Biochemist: The target is a DUF4313 domain-containing protein from Mammaliicoccus sciuri: MLKVKFMNNEFELVKAKYNNGRLAILLAEEMDGMKMIAESISVNIPEARFFREMSGEDCENDCFVDHVDGFEYDEVIEWLLENDLIEPLKHFQAFGFAKSGFNNYIAVRFKEDKLKLMEDY

The starting binder is a nanobody: QVQLQESGGGLVQAGGSLRLSCVASGRPIESDDNVWFRQAPGKERKFVAAILRKYTDYAESVKGRFTISRDNAKNTVHLQMNSLKPEDTAVYYCHSFDFSSAEHYWGKGTQVTVSS

Predicted starting complex, target first:
Amino acid sequence: MLKVKFMNNEFELVKAKYNNGRLAILLAEEMDGMKMIAESISVNIPEARFFREMSGEDCENDCFVDHVDGFEYDEVIEWLLENDLIEPLKHFQAFGFAKSGFNNYIAVRFKEDKLKLMEDY
Amino acid sequence: QVQLQESGGGLVQAGGSLRLSCVASGRPIESDDNVWFRQAPGKERKFVAAILRKYTDYAESVKGRFTISRDNAKNTVHLQMNSLKPEDTAVYYCHSFDFSSAEHYWGKGTQVTVSS
């Protein structure tokens, strides 16, 4: 179980897979003994590819970061880094870029040791 | 047009200090991932330090000696370099990554030379 504080609220991070097999990262909270999804950190953009996917690398730990209502996009990215959840961006690389609708998205790579702490949803 | 301009490089003796500045123009960089890289002659460009909002990260070789900071009012990123060593000799590059557009911006670099 991986518990986190997101924007002053406590959640559990859980992992899942979208229908296309891509990683989903979700914030869950317990309500009346049930685990309920409060927010999605990830978004599925099936038409977009990860940068390293084009060179034949494994991207199972990559996902596009969603826009979360009420928060700036860079705040969500900072939160991921502060909690040591994703690989650092120190080579000036997101792990992908996508446009979908009226928004732009970047991809990040989640750390394997953190993913192992997340329960499946 | 977005431009990044580095300054503050120069020649310094080992054990000395320098403060690099990177002034951005054309857009605010306060929401960007701001990074310092360095490149020694004949070597690949290497990560030095990054700042995103209040989050900072450092290459292991500079931890405890270098400090990255940002002055949002002046749209400027700084790199304070203390306890300088000859192996810190390189051209230092300022870089800014805009998450909303996936655009990369680079400065032209400033030379830092540390003599023994």

Numbering is sequential along each chain. Where does the nanobody sit?

Structural biologist: On an acidic helical stretch of the target from Tyr73 to Glu82, the loop around Leu89, nearby Phe92, and strands carrying Phe97, Asn104 and Ile106. Structures and outcomes here are all computed, not measured.

Biochemist: Take F97Y with F99V, in CDR3. What do the old side chains touch?

Structural biologist: Binder Phe97 grazes target Phe92 and Ile106, while Phe99 packs against target Tyr73, Ile77, Leu89 and Ile106. The mutant ranks far lower than the starting design, with no reliable pose. Valine may underfill this hydrophobic patch, or tyrosine's hydroxyl may suit it badly.

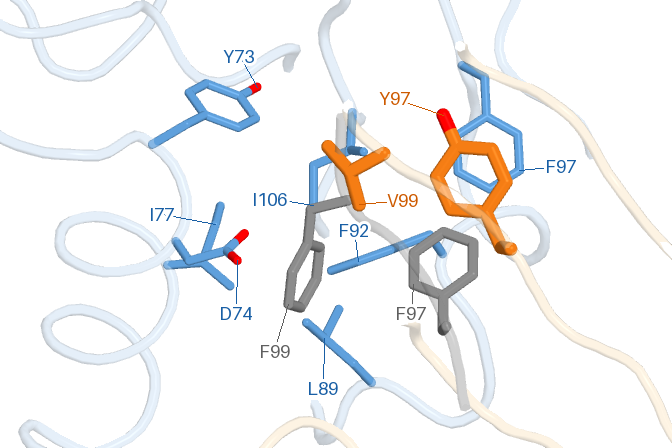
F99V and F97Y near target Tyr73, Ile77, Phe92 and Ile106, with old side chains gray, new ones orange and target residues blue. Each close-up shows one of several predicted models, with close polar atoms joined by dashes; the text counts only contacts that most of the models share.

Biochemist: What about L52T, in CDR2?

Structural biologist: Leu52 rests on target Ile77 and Glu78. Predicted binding is much weaker, and the binder's placement becomes uncertain. Threonine is probably too short and polar to cover this spot on the helix.

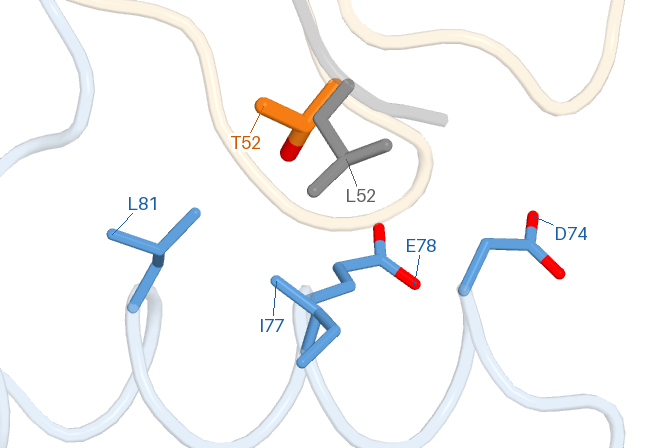
L52T, laid onto the earlier pose, near target Ile77 and Glu78.

Biochemist: And S31R in CDR1, with A102L in CDR3?

Structural biologist: Ser31 touches target Asp74, and Ala102 touches the target's Phe97. This mutant ranks higher and becomes the incumbent, the best design so far, on which further edits build. Arg31 forms salt bridges with target Glu72 and Asp74, while Leu102 spreads across target Phe97, Lys99 and Asn104. Charge pairing and added burial could each contribute.

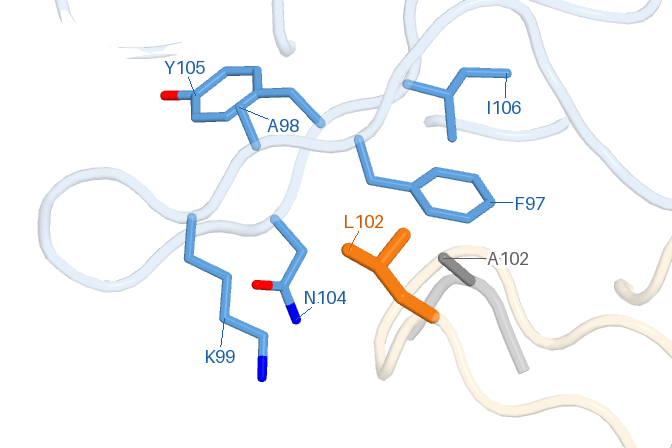
A102L beside target Phe97, Lys99 and Asn104.

Biochemist: Suppose R31S is combined with D57E, in CDR2.

Structural biologist: Arg31 holds those salt bridges, and Asp57 only brushes target Pro88. Predicted affinity falls. Glu57 packs on Pro88 and hydrogen-bonds to target His91, but Ser31 scarcely reaches Asp74. The lost grip on the acidic residues likely outweighs any gain.

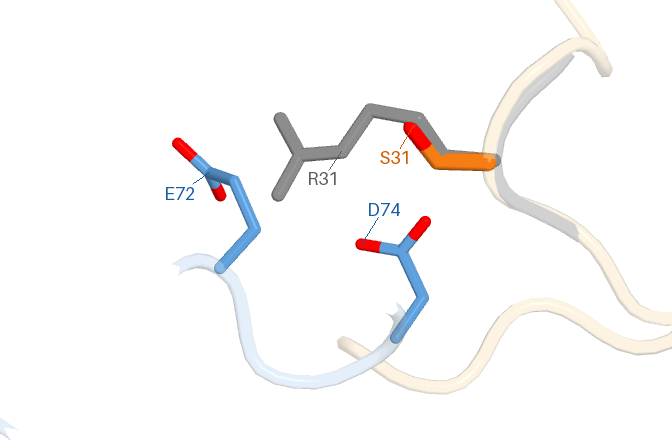
R31S near target Glu72 and Asp74.

Biochemist: How about R31L and D57Y at the same positions?

Structural biologist: Again the edits replace the arginine by target Glu72 and Asp74 and the aspartate by Pro88. The mutant is a far poorer predicted binder, without a dependable pose. Leucine offers carboxylates no polar partner, and tyrosine may crowd the loop; either could be responsible.

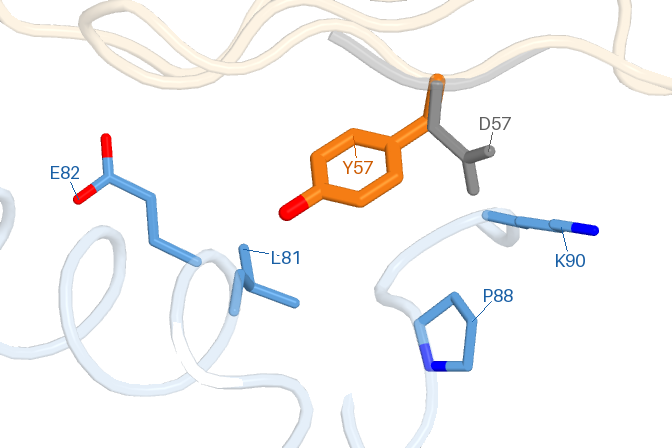
D57Y, laid onto the earlier pose, near target Pro88 and Lys90.

Biochemist: What happens with L52K and R53K?

Structural biologist: Leu52 covers target Ile77, and its CDR2 neighbor Arg53 makes salt bridges with target Asp74, Glu75 and Glu78. Predicted binding is much weaker, and no convincing complex emerges. Lys52 would put a charge against a hydrophobic side chain, while Lys53 keeps its charge but lacks arginine's broad hydrogen-bonding group.

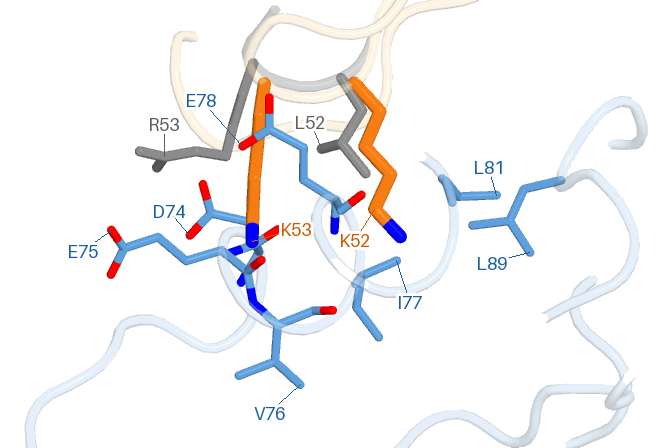
R53K and L52K, laid onto the earlier pose, near target Asp74, Glu75, Ile77 and Glu78.

Biochemist: Consider Y55N in CDR2 and H104R in CDR3.

Structural biologist: Tyr55 lies against target Leu81 and Glu82, and His104 against target Phe92. The pair is predicted to be very harmful. Asn55 touches Leu81 and makes a backbone hydrogen bond to target Glu78, but loses Glu82. Arg104 contacts target Phe92 and Phe97. Losing the ring's broad surface is a plausible cause, though the arginine may contribute.

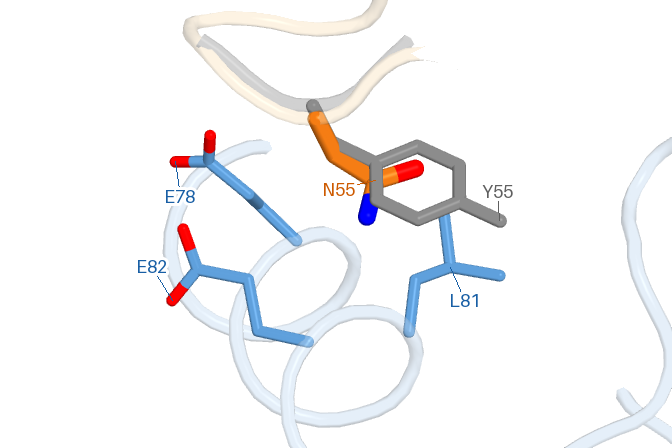
Y55N beside target Glu78, Leu81 and Glu82.

Biochemist: What does S100P do in CDR3?

Structural biologist: Ser100 has a backbone hydrogen bond with target Asn104. The mutant ranks lower. Pro100 keeps that bond, so the contacts don't explain the drop. Proline may restrict the loop's shape.

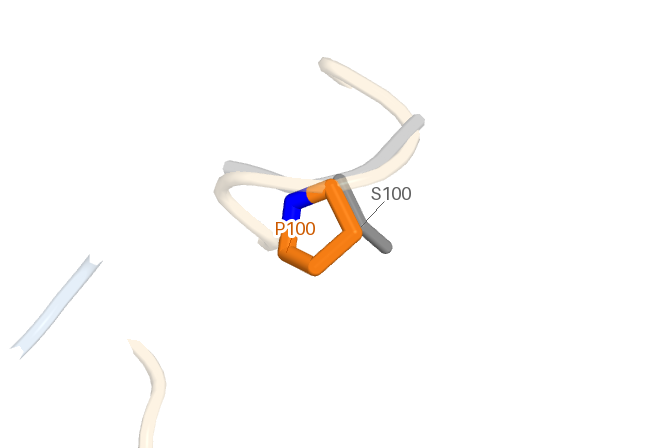
S100P, with no target residue close enough to be drawn.

Biochemist: And L52E together with S101L?

Structural biologist: Leu52 sits on target Ile77, while Ser101, in CDR3, just skims target Asn104. Predicted affinity falls sharply, and the pose is unreliable. Glutamate would bring negative charge to an already acidic helix and remove hydrophobic cover. Leu101's share is unknown.

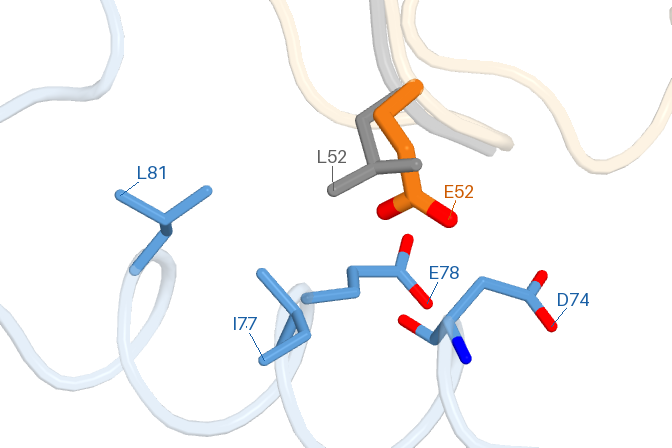
L52E, laid onto the earlier pose, near target Asp74, Ile77 and Glu78.

Biochemist: How does R53N fare with S100Q?

Structural biologist: Arg53 pairs with target Asp74, Glu75 and Glu78, and Ser100's backbone bonds to target Asn104. Predicted binding is weaker. Asn53 hydrogen-bonds to Asp74 and Glu78, Gln100 retains the backbone bond, and binder Arg31 shifts its salt bridge from target Glu72 to Glu75. Neutral hydrogen bonds may only partly replace Arg53's charge pairing.

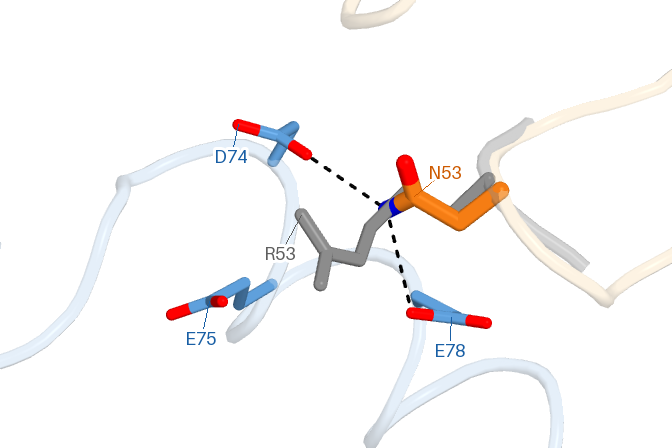
R53N near target Asp74, Glu75 and Glu78.

Biochemist: What about Y55I alone?

Structural biologist: It replaces the ring lying on target Leu81 and Glu82. The mutant ranks far lower, with no trustworthy pose. Hydrophobicity alone seems insufficient here; tyrosine's reach, flat face or hydroxyl probably matters.

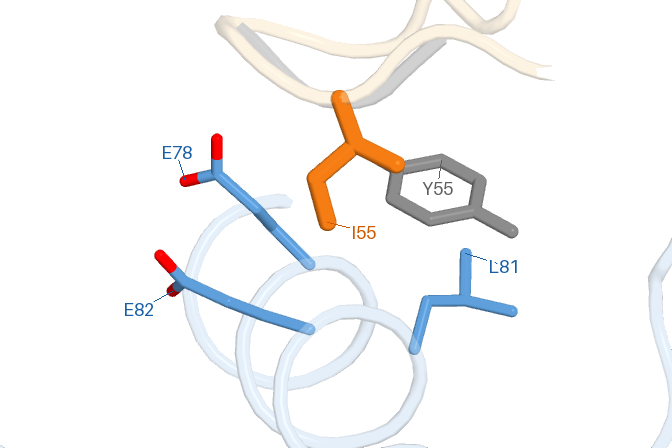
Y55I near target Glu78, Leu81 and Glu82.

Biochemist: Take L52I with Y58I, both in CDR2.

Structural biologist: Leu52 packs on target Ile77, whereas Tyr58 has no consistent target contact. The pair is predicted to be harmless but no improvement, so the incumbent stays. Ile52 lightly touches target Asp74, Ile77, Glu78, Leu81 and Leu89, and Ile58 stays out of contact. Unlike threonine, isoleucine preserves leucine's size and hydrophobicity, which may be what position 52 needs.

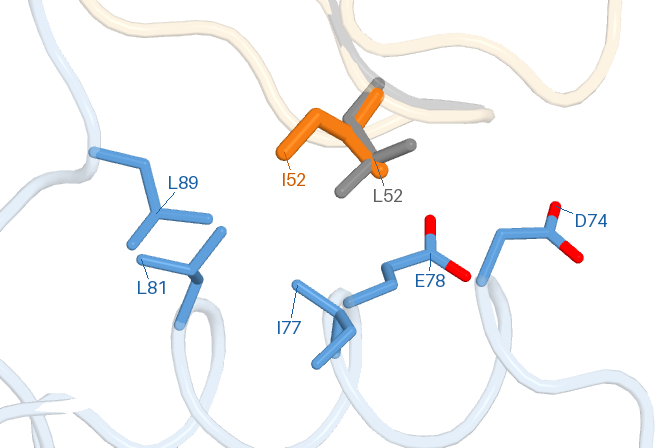
L52I among target Asp74, Ile77, Glu78, Leu81 and Leu89.

Biochemist: And R31H with D57E?

Structural biologist: Arg31 bridges to target Glu72 and Asp74, and Asp57 grazes target Pro88. Predicted binding is stronger, making this the new incumbent, with Leu102 retained. His31 packs against both acidic residues and hydrogen-bonds to Asp74, Glu57 packs on Pro88, and binder Phe99 gains contact with target Tyr73. The earlier R31S and D57E mutant differs only at position 31, so histidine outranks serine there, perhaps by combining reach with hydrogen bonding. Glu57's own effect remains unresolved.

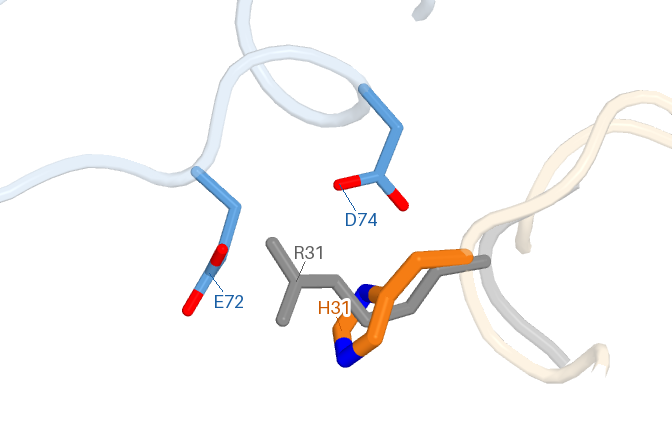
R31H beside target Glu72 and Asp74.

Biochemist: What does R53H do alongside H104L?

Structural biologist: Arg53 still engages target Asp74, Glu75 and Glu78; binder His104 now has no steady contact. This is a much poorer predicted binder. His53 hydrogen-bonds to Asp74 and touches Glu78, but the salt bridges vanish. Leu104 reaches target Gln93, and binder Trp106 leaves target Phe92. A shorter, mostly neutral residue probably serves this acidic cluster poorly, though Leu104 may also cost something.

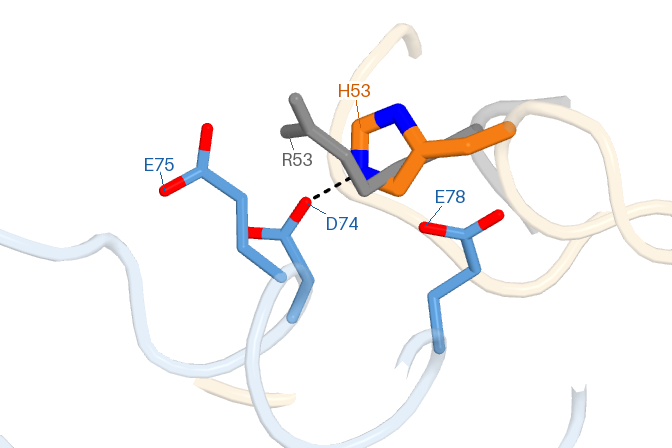
R53H near target Asp74, Glu75 and Glu78.

Biochemist: How about R53M and Y55A?

Structural biologist: Arg53 supplies those salt bridges, while Tyr55 packs on target Leu81 and Glu82 and makes a backbone hydrogen bond to Glu78. Predicted affinity falls steeply, leaving no credible pose. Methionine has length without charge, and alanine has little surface, so both holds on the helix probably suffer.

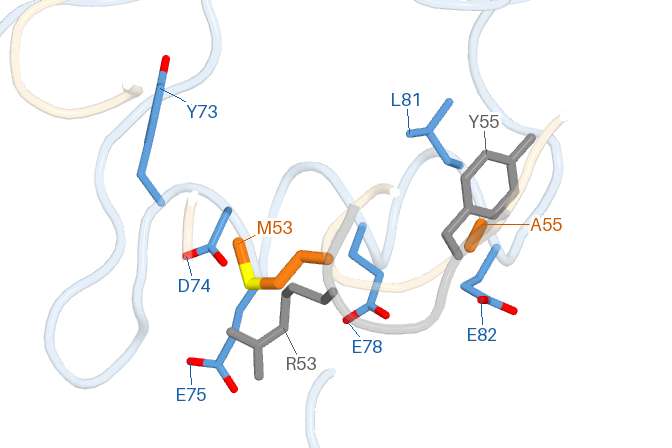
R53M and Y55A, laid onto the earlier pose, near target Asp74, Glu75, Glu78, Leu81 and Glu82.

Biochemist: Consider S101T with L102Q.

Structural biologist: Ser101 is barely in contact with target Asn104, and Leu102 lies on target Phe97 and Asn104. The mutant ranks far lower. Thr101 remains marginal, while Gln102 keeps that packing and adds hydrogen bonds to the backbone of target Ala98 and Tyr105. Binder Phe97, however, loses target Ile106. The new bonds may not repay the cost of stripping water from a polar amide.

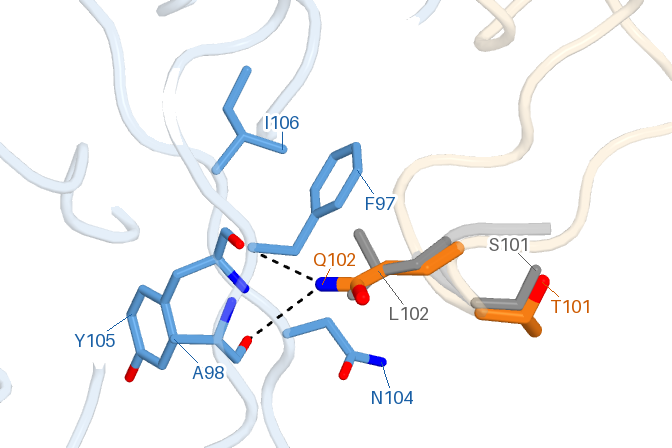
L102Q and S101T near target Phe97, Ala98, Asn104 and Tyr105.

Biochemist: And R53G with L102G?

Structural biologist: These remove the side chains facing the target's acidic helix and its Phe97 and Asn104. Predicted binding is far weaker. Gly53 hardly touches target Glu78, and Gly102 only skims leucine's former partners. Binder Tyr55 loses its backbone bond, and contacts around target Phe92 rearrange. Lost interactions and floppier loops could both matter.

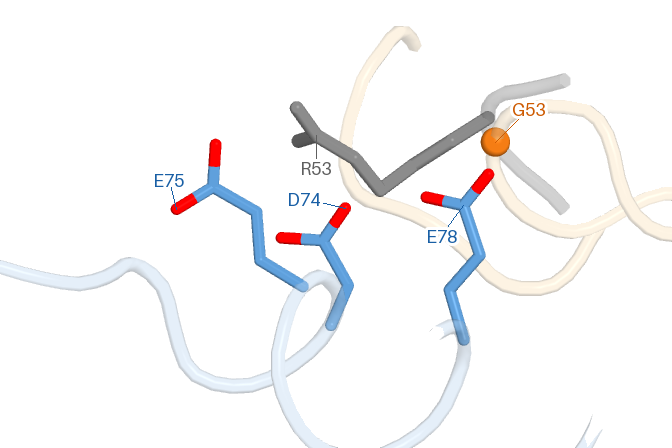
R53G near target Asp74, Glu75 and Glu78.

Biochemist: What about D33L, in CDR1?

Structural biologist: Asp33 hydrogen-bonds to target His91. Predicted affinity rises greatly, and this mutant becomes the incumbent. Leu33 gives up that bond to pack on target Leu89 and Phe92. Binder Ala50 and Tyr55 also gain contact with Leu89, and Glu57 hydrogen-bonds to its backbone, although framework Phe37 and Trp106 lose Phe92. Replacing a carboxylate beside hydrophobic residues probably lets the surfaces close together more favorably.

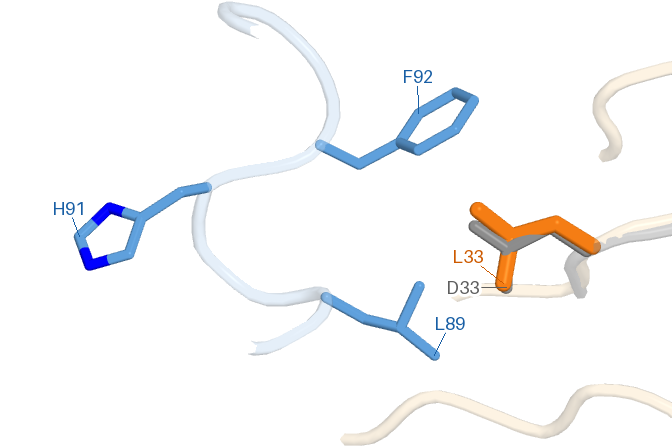
D33L beside target Leu89, His91 and Phe92.

Biochemist: Which design is best overall?

Structural biologist: The one carrying S31H, D33L, D57E and A102L. It ranks far higher than the start, with a confidently predicted interface.

Its sequence is: QVQLQESGGGLVQAGGSLRLSCVASGRPIEHDLNVWFRQAPGKERKFVAAILRKYTEYAESVKGRFTISRDNAKNTVHLQMNSLKPEDTAVYYCHSFDFSSLEHYWGKGTQVTVSS

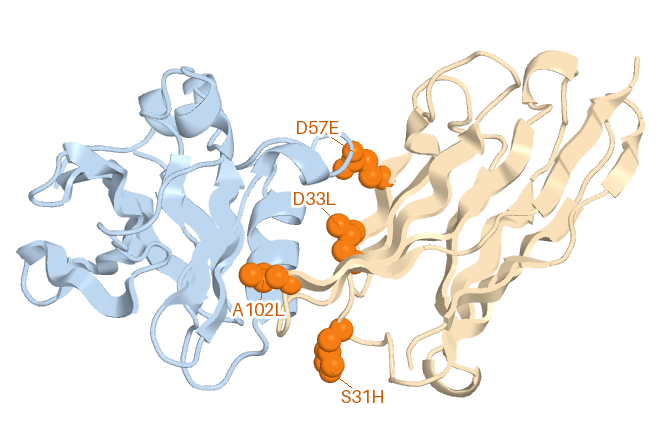
The final complex, with the target pale blue, the binder pale orange and side chains that differ from the start as orange spheres.

Biochemist: So what does this target want from a binder?

Structural biologist: The predictions favor polar partners for its acidic residues and nonpolar cover for its hydrophobic ones. On the acidic side, that means binder Arg53 against target Asp74, Glu75 and Glu78, and histidine or arginine at 31 by target Glu72 and Asp74. Along the helix, they favor leucine or isoleucine at 52 over target Ile77, and Tyr55 across target Leu81 and Glu82.

The clearest gain comes from Leu33 against target Leu89 and Phe92, with binder Glu57 bonding to the adjacent target loop. In CDR3, binder Phe97 and Phe99 cover target Phe92 and Ile106, and Leu102 lies on target Phe97. Support for positions 53, 57, 97, 99 and 102 comes from paired edits, so their individual weights are less certain.

The predictions disfavor polar or charged residues at 52, aspartate at 33, proline at 100, losing the ring at 55, and replacing Arg53 or Leu102. An added hydrogen bond does not reliably make up for lost hydrophobic packing.